The target is a DUF6509 family protein from Paenibacillus yanchengensis.

Target sequence: MFKIERSQIVKQHDPYKIIIGDRYECLLELSVEEDDDLYDEKGVMLRVIFAVEPEKSFIAKYEFLTASDNKFIALEMVEEEEAVVLDYCQQNCQ

Starting minibinder sequence: QSESERLYEEIIRILEENRSKFSDEQFIFFKNELKKIAEEYPEKKRVLNAKRALAVVEKVIAAN

A model of the two together, with the target as the first chain:
């Protein structure tokens, strides 16, 4: 289980409204326990594409990245982690 | 080949066939956004997004 320490959130530009709703790129800095498979001594980021539609919002895509060189980490969130990230993005993507 | 993949290929073909109806900025934007939509959304959303993207592209073509 990780904790979200900081974030950089950028609302994506869609002047032609080619997609339904709004889309945010969220770069989340994570704190991870040393005994977790996700752990990296130089840090871990979570890149989230967060979609906001008129009646719902959801995580469209996510990827874990090493903070040092943005290298993809082939691991998935568990349900509890997904709920934390969803809640975070819902509160911060306005 | 999935329905969403067929739709995205069709939209790219339509963009290229109607190149003169788009400014360079518009053309690059639509091609880049189509790639993002195809890669960044779950499968169940890809068809819906593709149909919307097609409608938007056709509207621009009709206006020019």
């Amino acid at each position: 289980m990780f904790k979200i320490e900081r974030s950089q959130i950028v609302k994506q530009h869609d002047p032609y409204k080619i997609i339904i709703g709004d889309r945010y790129e969220c770069l989340l800095e994570l704190s991870v326990e040393e005994d977790d498979d996700l752990y990296d001594e130089k840090g871990v980021m979570l890149r989230v594409i967060f979609a906001v539609e008129p009646e719902k919002s959801f995580i469209a895509k996510y990827e874990f990245l090493t903070a040092s060189d943005n290298k993809f980490i082939a691991l998935e969130m568990v349900e509890e982690e997904e709920a934390v990230v969803l809640d975070y993005c819902q509160q911060n993507c306005q | 080949q999935s329905e969403s993949e067929r739709l995205y290929e069709e939209i790219i073909r339509i963009l290229e066939e109607n190149r003169s109806k788009f400014s360079d900025e518009q053309f690059i934007f639509f091609k880049n956004e189509l790639k993002k939509i195809a890669e960044e959304y779950p499968e169940k959303k890809r068809v819906l997004n593709a149909k919307r993207a097609l409608a938007v592209v056709e509207k621009v073509i009709a206006a020019n």

All structures and binding changes here were computed rather than measured, with each outcome reflecting how a structure prediction model rated that variant's interface.

## Design 1: F30V

The first edit, F30V, shortened a side chain in the binder's second helix that rested against Y16 and I18 in a target loop. The design underperformed the starting sequence in silico and could not be placed on the target with confidence. Valine probably could not reproduce the fit of the phenyl ring against these hydrophobic residues.

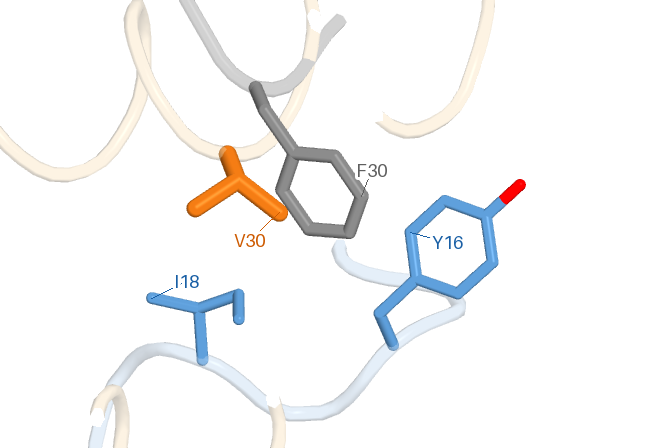
F30V beside target Y16 and I18, with the old side chain in gray, the new one in orange and the target's residues in blue. The close-ups each come from a single predicted structure, whose polar contacts are dashed; the description keeps to bonds found in a majority of the models.

## Design 2: F30W and N49D

F30W enlarged the ring facing target Y16 and I18, while N49D put a charge on a third-helix residue that grazed target I18, I19 and I20. The pair was expected to be a weaker binder than the parent sequence. No reliable pose emerged. Either an oversized ring or a carboxylate beside isoleucines could have been responsible.

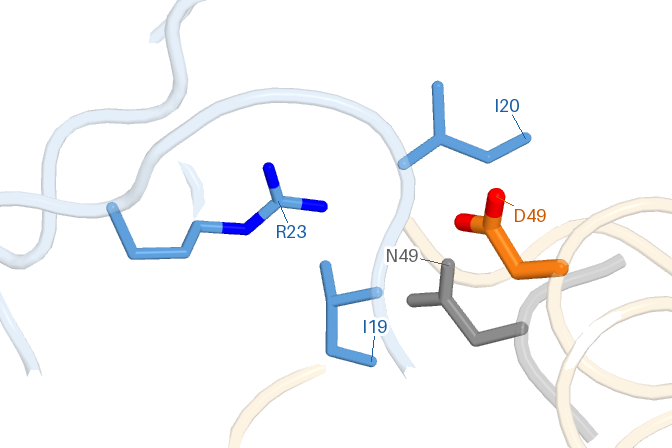
N49D near target I19, I20 and R23.

## Design 3: R52E

R52E reversed a charge in the third helix, where arginine hydrogen-bonded to the backbone of target K17 and lay against I18, I19 and I20. By the score, the design was about level with the parent sequence, and the edit was not kept. Its pose was uncertain, so the contacts could not explain why such a drastic swap mattered so little.

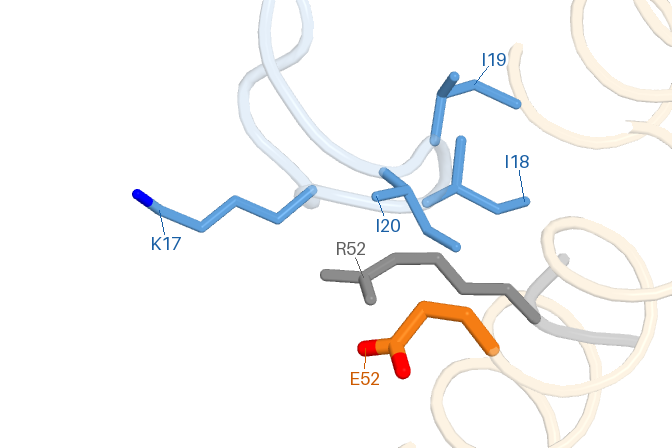
R52E with target K17, I18, I19 and I20.

## Design 4: E33P

Binder E33, in the second helix, touched target I18 and formed a salt bridge with R23. The E33P design was inferior to the parent sequence by the score. Its position on the target was unresolved, but proline lacks the backbone NH that a helix needs and may have distorted this part of the binding face.

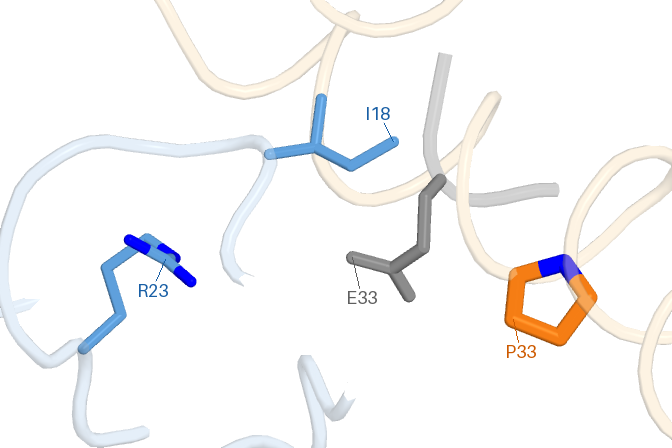
E33P near target I18 and R23.

## Design 5: Y41D

Y41D altered the binder loop between the second and third helices, where tyrosine lay against target R23, A51, F58 and A60. A weaker binder than the parent sequence was predicted. The model found no convincing pose, plausibly because a short, charged side chain was a poor substitute for a ring on this largely nonpolar stretch of target strands.

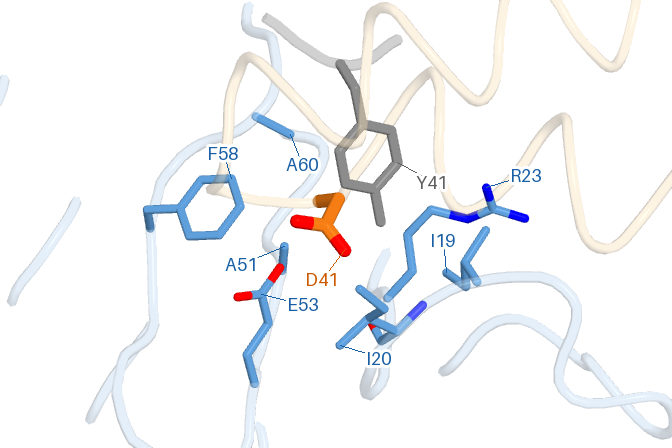
Y41D, laid onto the earlier design's pose, with target I19, I20, R23, A51, E53, F58 and A60.

## Design 6: F29I

F29I exchanged a ring for a branched aliphatic side chain at a second-helix position touching target P15 and Y16. This design outperformed the parent sequence in silico by a wide margin and took its place.

I29 touched the same target residues, but contacts shifted elsewhere. Target R23 traded its salt bridge with binder E33 for one with E40, binder E33 reached target I19, and binder N49 hydrogen-bonded to the backbone of target I20. Binder R52 and A53 lost contact with target I19 and I18, respectively. The more compact side chain may have let the whole binder settle differently.

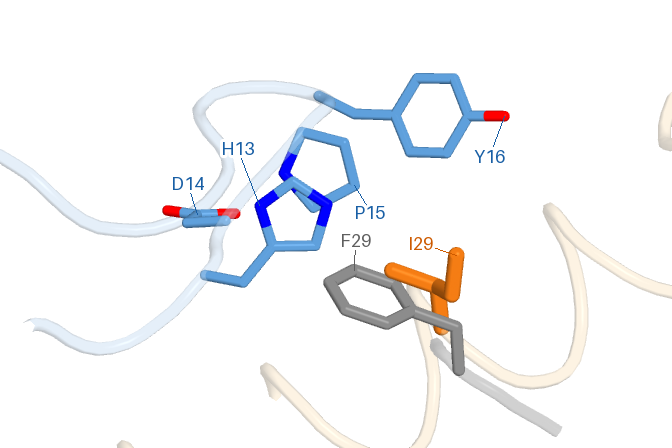
F29I beside target H13, D14, P15 and Y16.

## Design 7: E39D

E39D removed a methylene from a binder loop residue that only brushed target K61. The design was expected to be a much weaker binder than the parent sequence, which now carried I29. It had no dependable pose, and so faint an original contact did not account for the size of the drop.

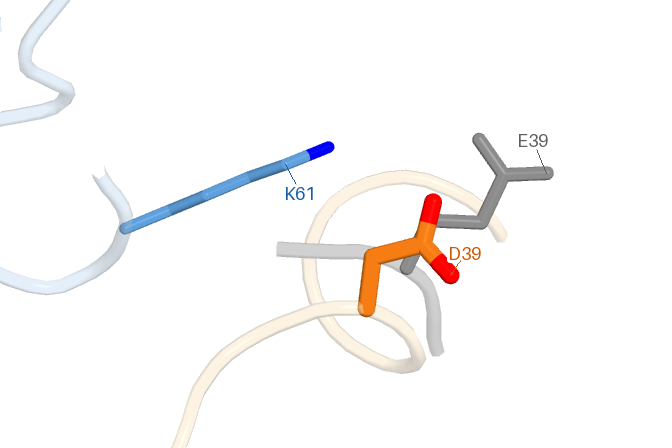
E39D near target K61.

## Design 8: Y41Q

In the parent sequence, Y41 contacted target I19, R23, F58 and A60, and also hydrogen-bonded to R23. With Y41Q, the design badly underperformed in silico. As with aspartate here, no confident placement was found. Glutamine is neutral and can form hydrogen bonds, which suggested that what both replacements lacked was tyrosine's broad aromatic surface.

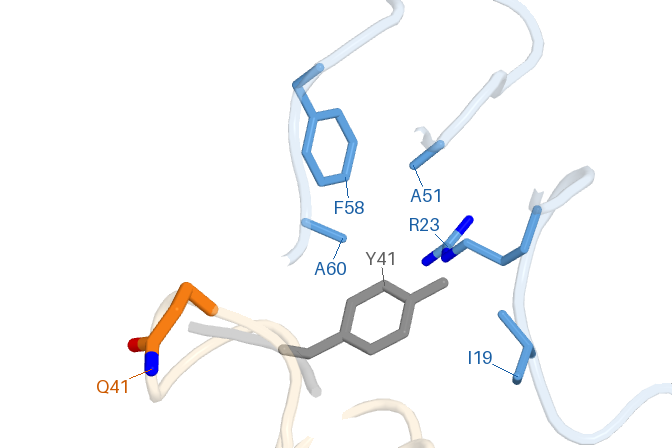
Y41Q with target I19, R23, A51, F58 and A60.

## Design 9: K45N

K45N changed a third-helix lysine that formed a salt bridge with target E53, leaned on F58 and sat near the like charge of K56. The score rated this design inferior to the parent sequence. N45 still touched target F58, but both charge interactions were gone. The attraction to E53 had apparently been worth more than the repulsion from K56 cost.

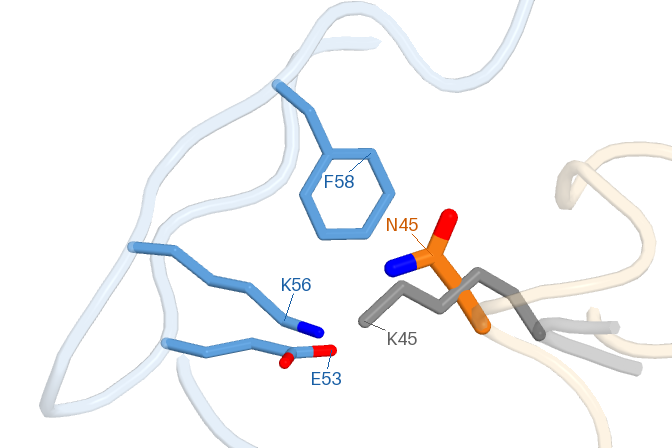
K45N with target E53, K56 and F58.

## Design 10: F30M

F30M put a flexible hydrophobic chain in place of the ring that met target Y16 and I18. The design was far inferior to the parent sequence by the score. M30 reached the same residues, so the contacts alone did not explain the loss. Taken with the valine result, it suggested that phenylalanine's flat, rigid shape mattered beyond its hydrophobicity.

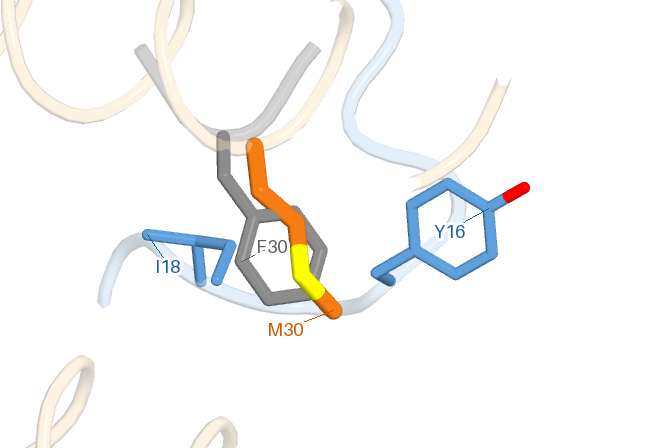
F30M against target Y16 and I18.

## Design 11: P42D and V56A

P42D replaced a binder loop proline touching target A60, and V56A trimmed a third-helix valine touching target I18. Together they were expected to make a stronger binder, and both entered the parent sequence.

D42 had no consistent target contact, and A56 only skimmed target Y16 and I18. Elsewhere, binder E39 gained a salt bridge with target R47, binder I37 met target I18, and binder K36 left target R23 and hydrogen-bonded to the backbone of H13. Binder Q26 and E33 lost touch with target Y16 and I19, respectively. The benefit may have come from this repositioning, though neither edit was tested alone.

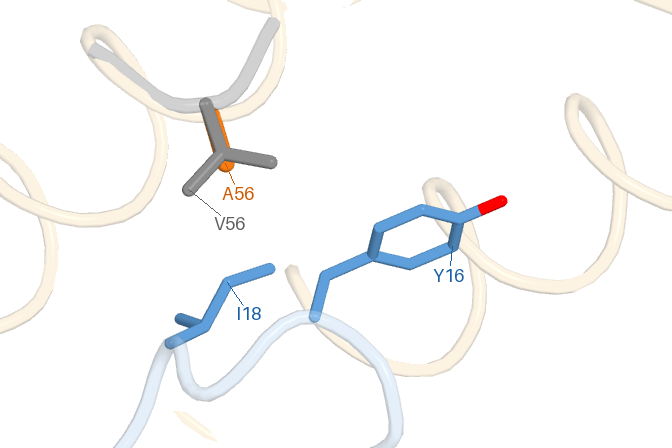
V56A near target Y16 and I18, with the old binder laid onto the new pose.

## Design 12: E33V

By now, binder E33 lay against target I18 and D14, close to the latter's negative charge. The E33V design proved superior by the score and became the parent sequence.

V33 touched target D14, I18 and I19. It probably helped by removing the repulsion and offering a nonpolar surface to the isoleucines, while keeping the backbone NH that proline lacked. Binder I29 and A56 also picked up target H13 and I18, respectively, and binder I37 moved from target I18 to I19. Binder K36 lost its hydrogen bond to target H13, and binder A53 lost target I18.

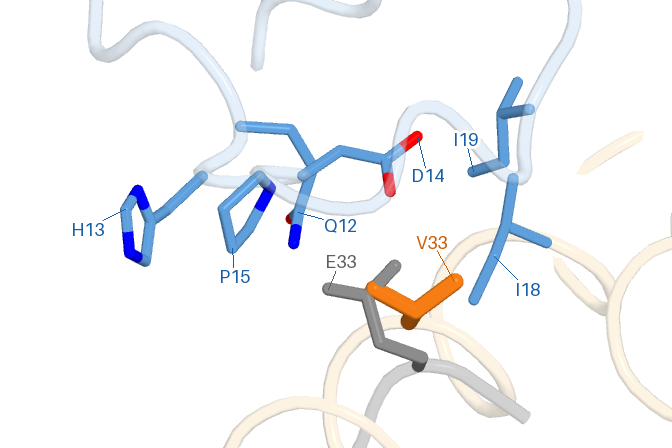
E33V with target Q12, H13, D14, P15, I18 and I19.

## Design 13: R52P

R52P replaced the third-helix arginine, which now hydrogen-bonded to the backbone of target K17 and I18 and rested on I18 and I20. The prediction was for a much weaker binder than the parent sequence. P52 made no such bonds and scarcely reached the isoleucines, while binder E39 lost contact with target I49. Since glutamate had made little difference on an earlier parent, strain in the helix may have mattered as much as the missing arginine.

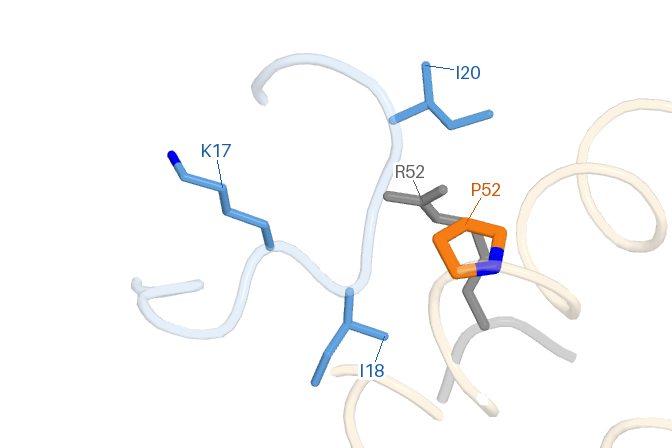
R52P beside target K17, I18 and I20.

## Design 14: F30D and N49Y

F30D placed a charge where phenylalanine met target Y16 and I18. N49Y enlarged a residue that touched target I19 and hydrogen-bonded to the backbone of I20. In silico, the combination greatly underperformed the parent sequence, and its pose could not be trusted. Losing the phenyl ring may have been enough, given the earlier edits there, so the effect of tyrosine remained unknown.

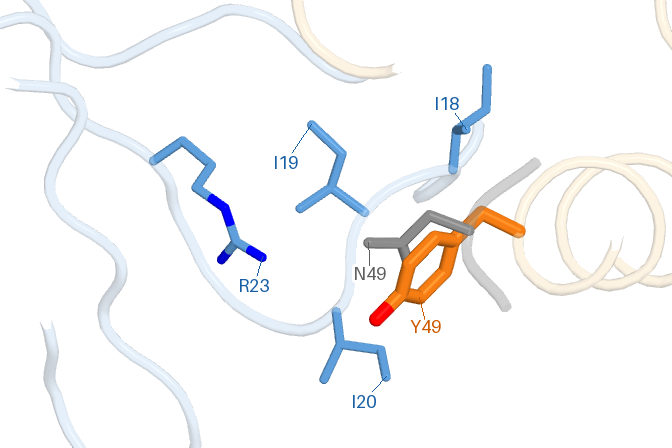
N49Y near target I18, I19, I20 and R23.

## Design 15: I29F and V33M

I29F restored the original ring where isoleucine touched target H13, P15 and Y16, and V33M lengthened the side chain facing target D14, I18 and I19. The score put this design far below the parent sequence, with no well-defined pose. Undoing F29I was a likely contributor, although methionine could also have crowded the target loop.

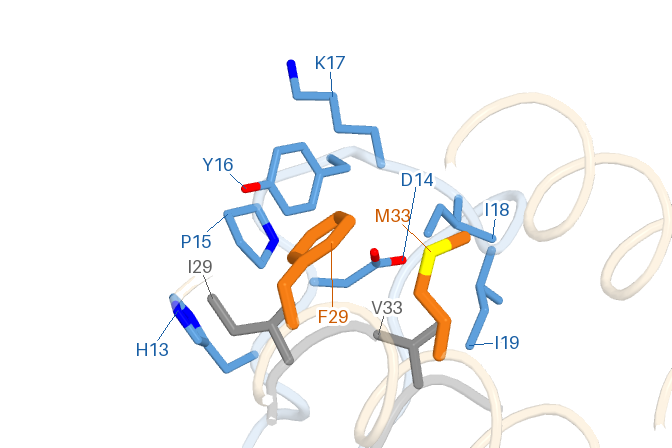
V33M and I29F, laid onto the earlier design's pose, along target residues H13 to I19.

## Design 16: E40D

E40D shortened a binder loop residue that formed a salt bridge with target R23 and touched A60. The design outperformed the parent sequence in silico, and the edit was kept. D40 preserved both interactions, while binder E39 added a salt bridge with target K61 and binder I29 lost contact with target H13. The shorter side chain may have drawn the loop into better alignment with the target's basic residues.

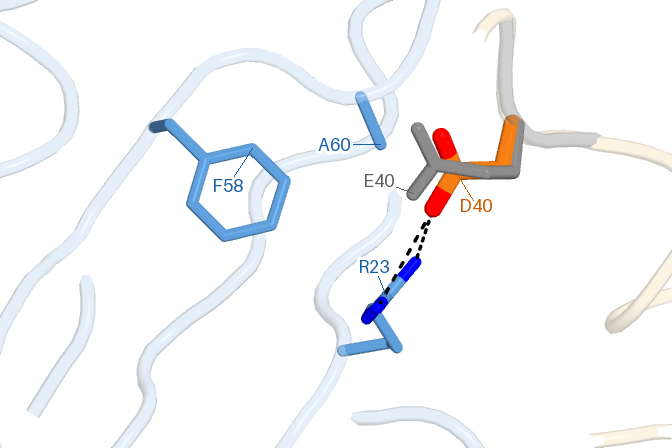
E40D with target R23, F58 and A60.

## The final design and the target's preferences

Design 16 was the best overall, carrying F29I, E33V, E40D, P42D and V56A. It was expected to be a much stronger binder than the starting sequence, and its interface was modelled with confidence.

Final sequence: QSESERLYEEIIRILEENRSKFSDEQFIIFKNVLKKIAEDYDEKKRVLNAKRALAAVEKVIAAN

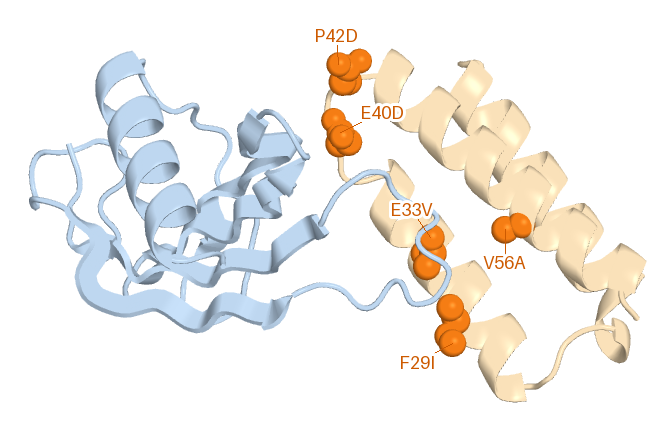
The whole final complex, with the target in pale blue, the binder in pale orange and the side chains that differ from the start as orange spheres.

Against the target loop from D14 to I20, the predictions favored closely fitted hydrophobic side chains: compact, branched ones at binder positions 29 and 33, and phenylalanine at 30. Binder I37, L48 and A56 extended this nonpolar face, while N49 and R52 hydrogen-bonded to the target loop's backbone.

Along the target's strands, they favored complementary charges of the right length: binder glutamate at 39 for target R47 and K61, aspartate at 40 for target R23, and lysine at 45 for target E53. They also favored tyrosine at binder position 41, which finally lay against target K61 and Y62 and hydrogen-bonded to the backbone of A60 and Y62. D42 and A56 were supported only as a pair.

The changes to avoid, according to these predictions, were proline in the contacting helices, a negative charge beside target D14, shortening E39, neutralizing K45, and giving up the ring of F30 or Y41.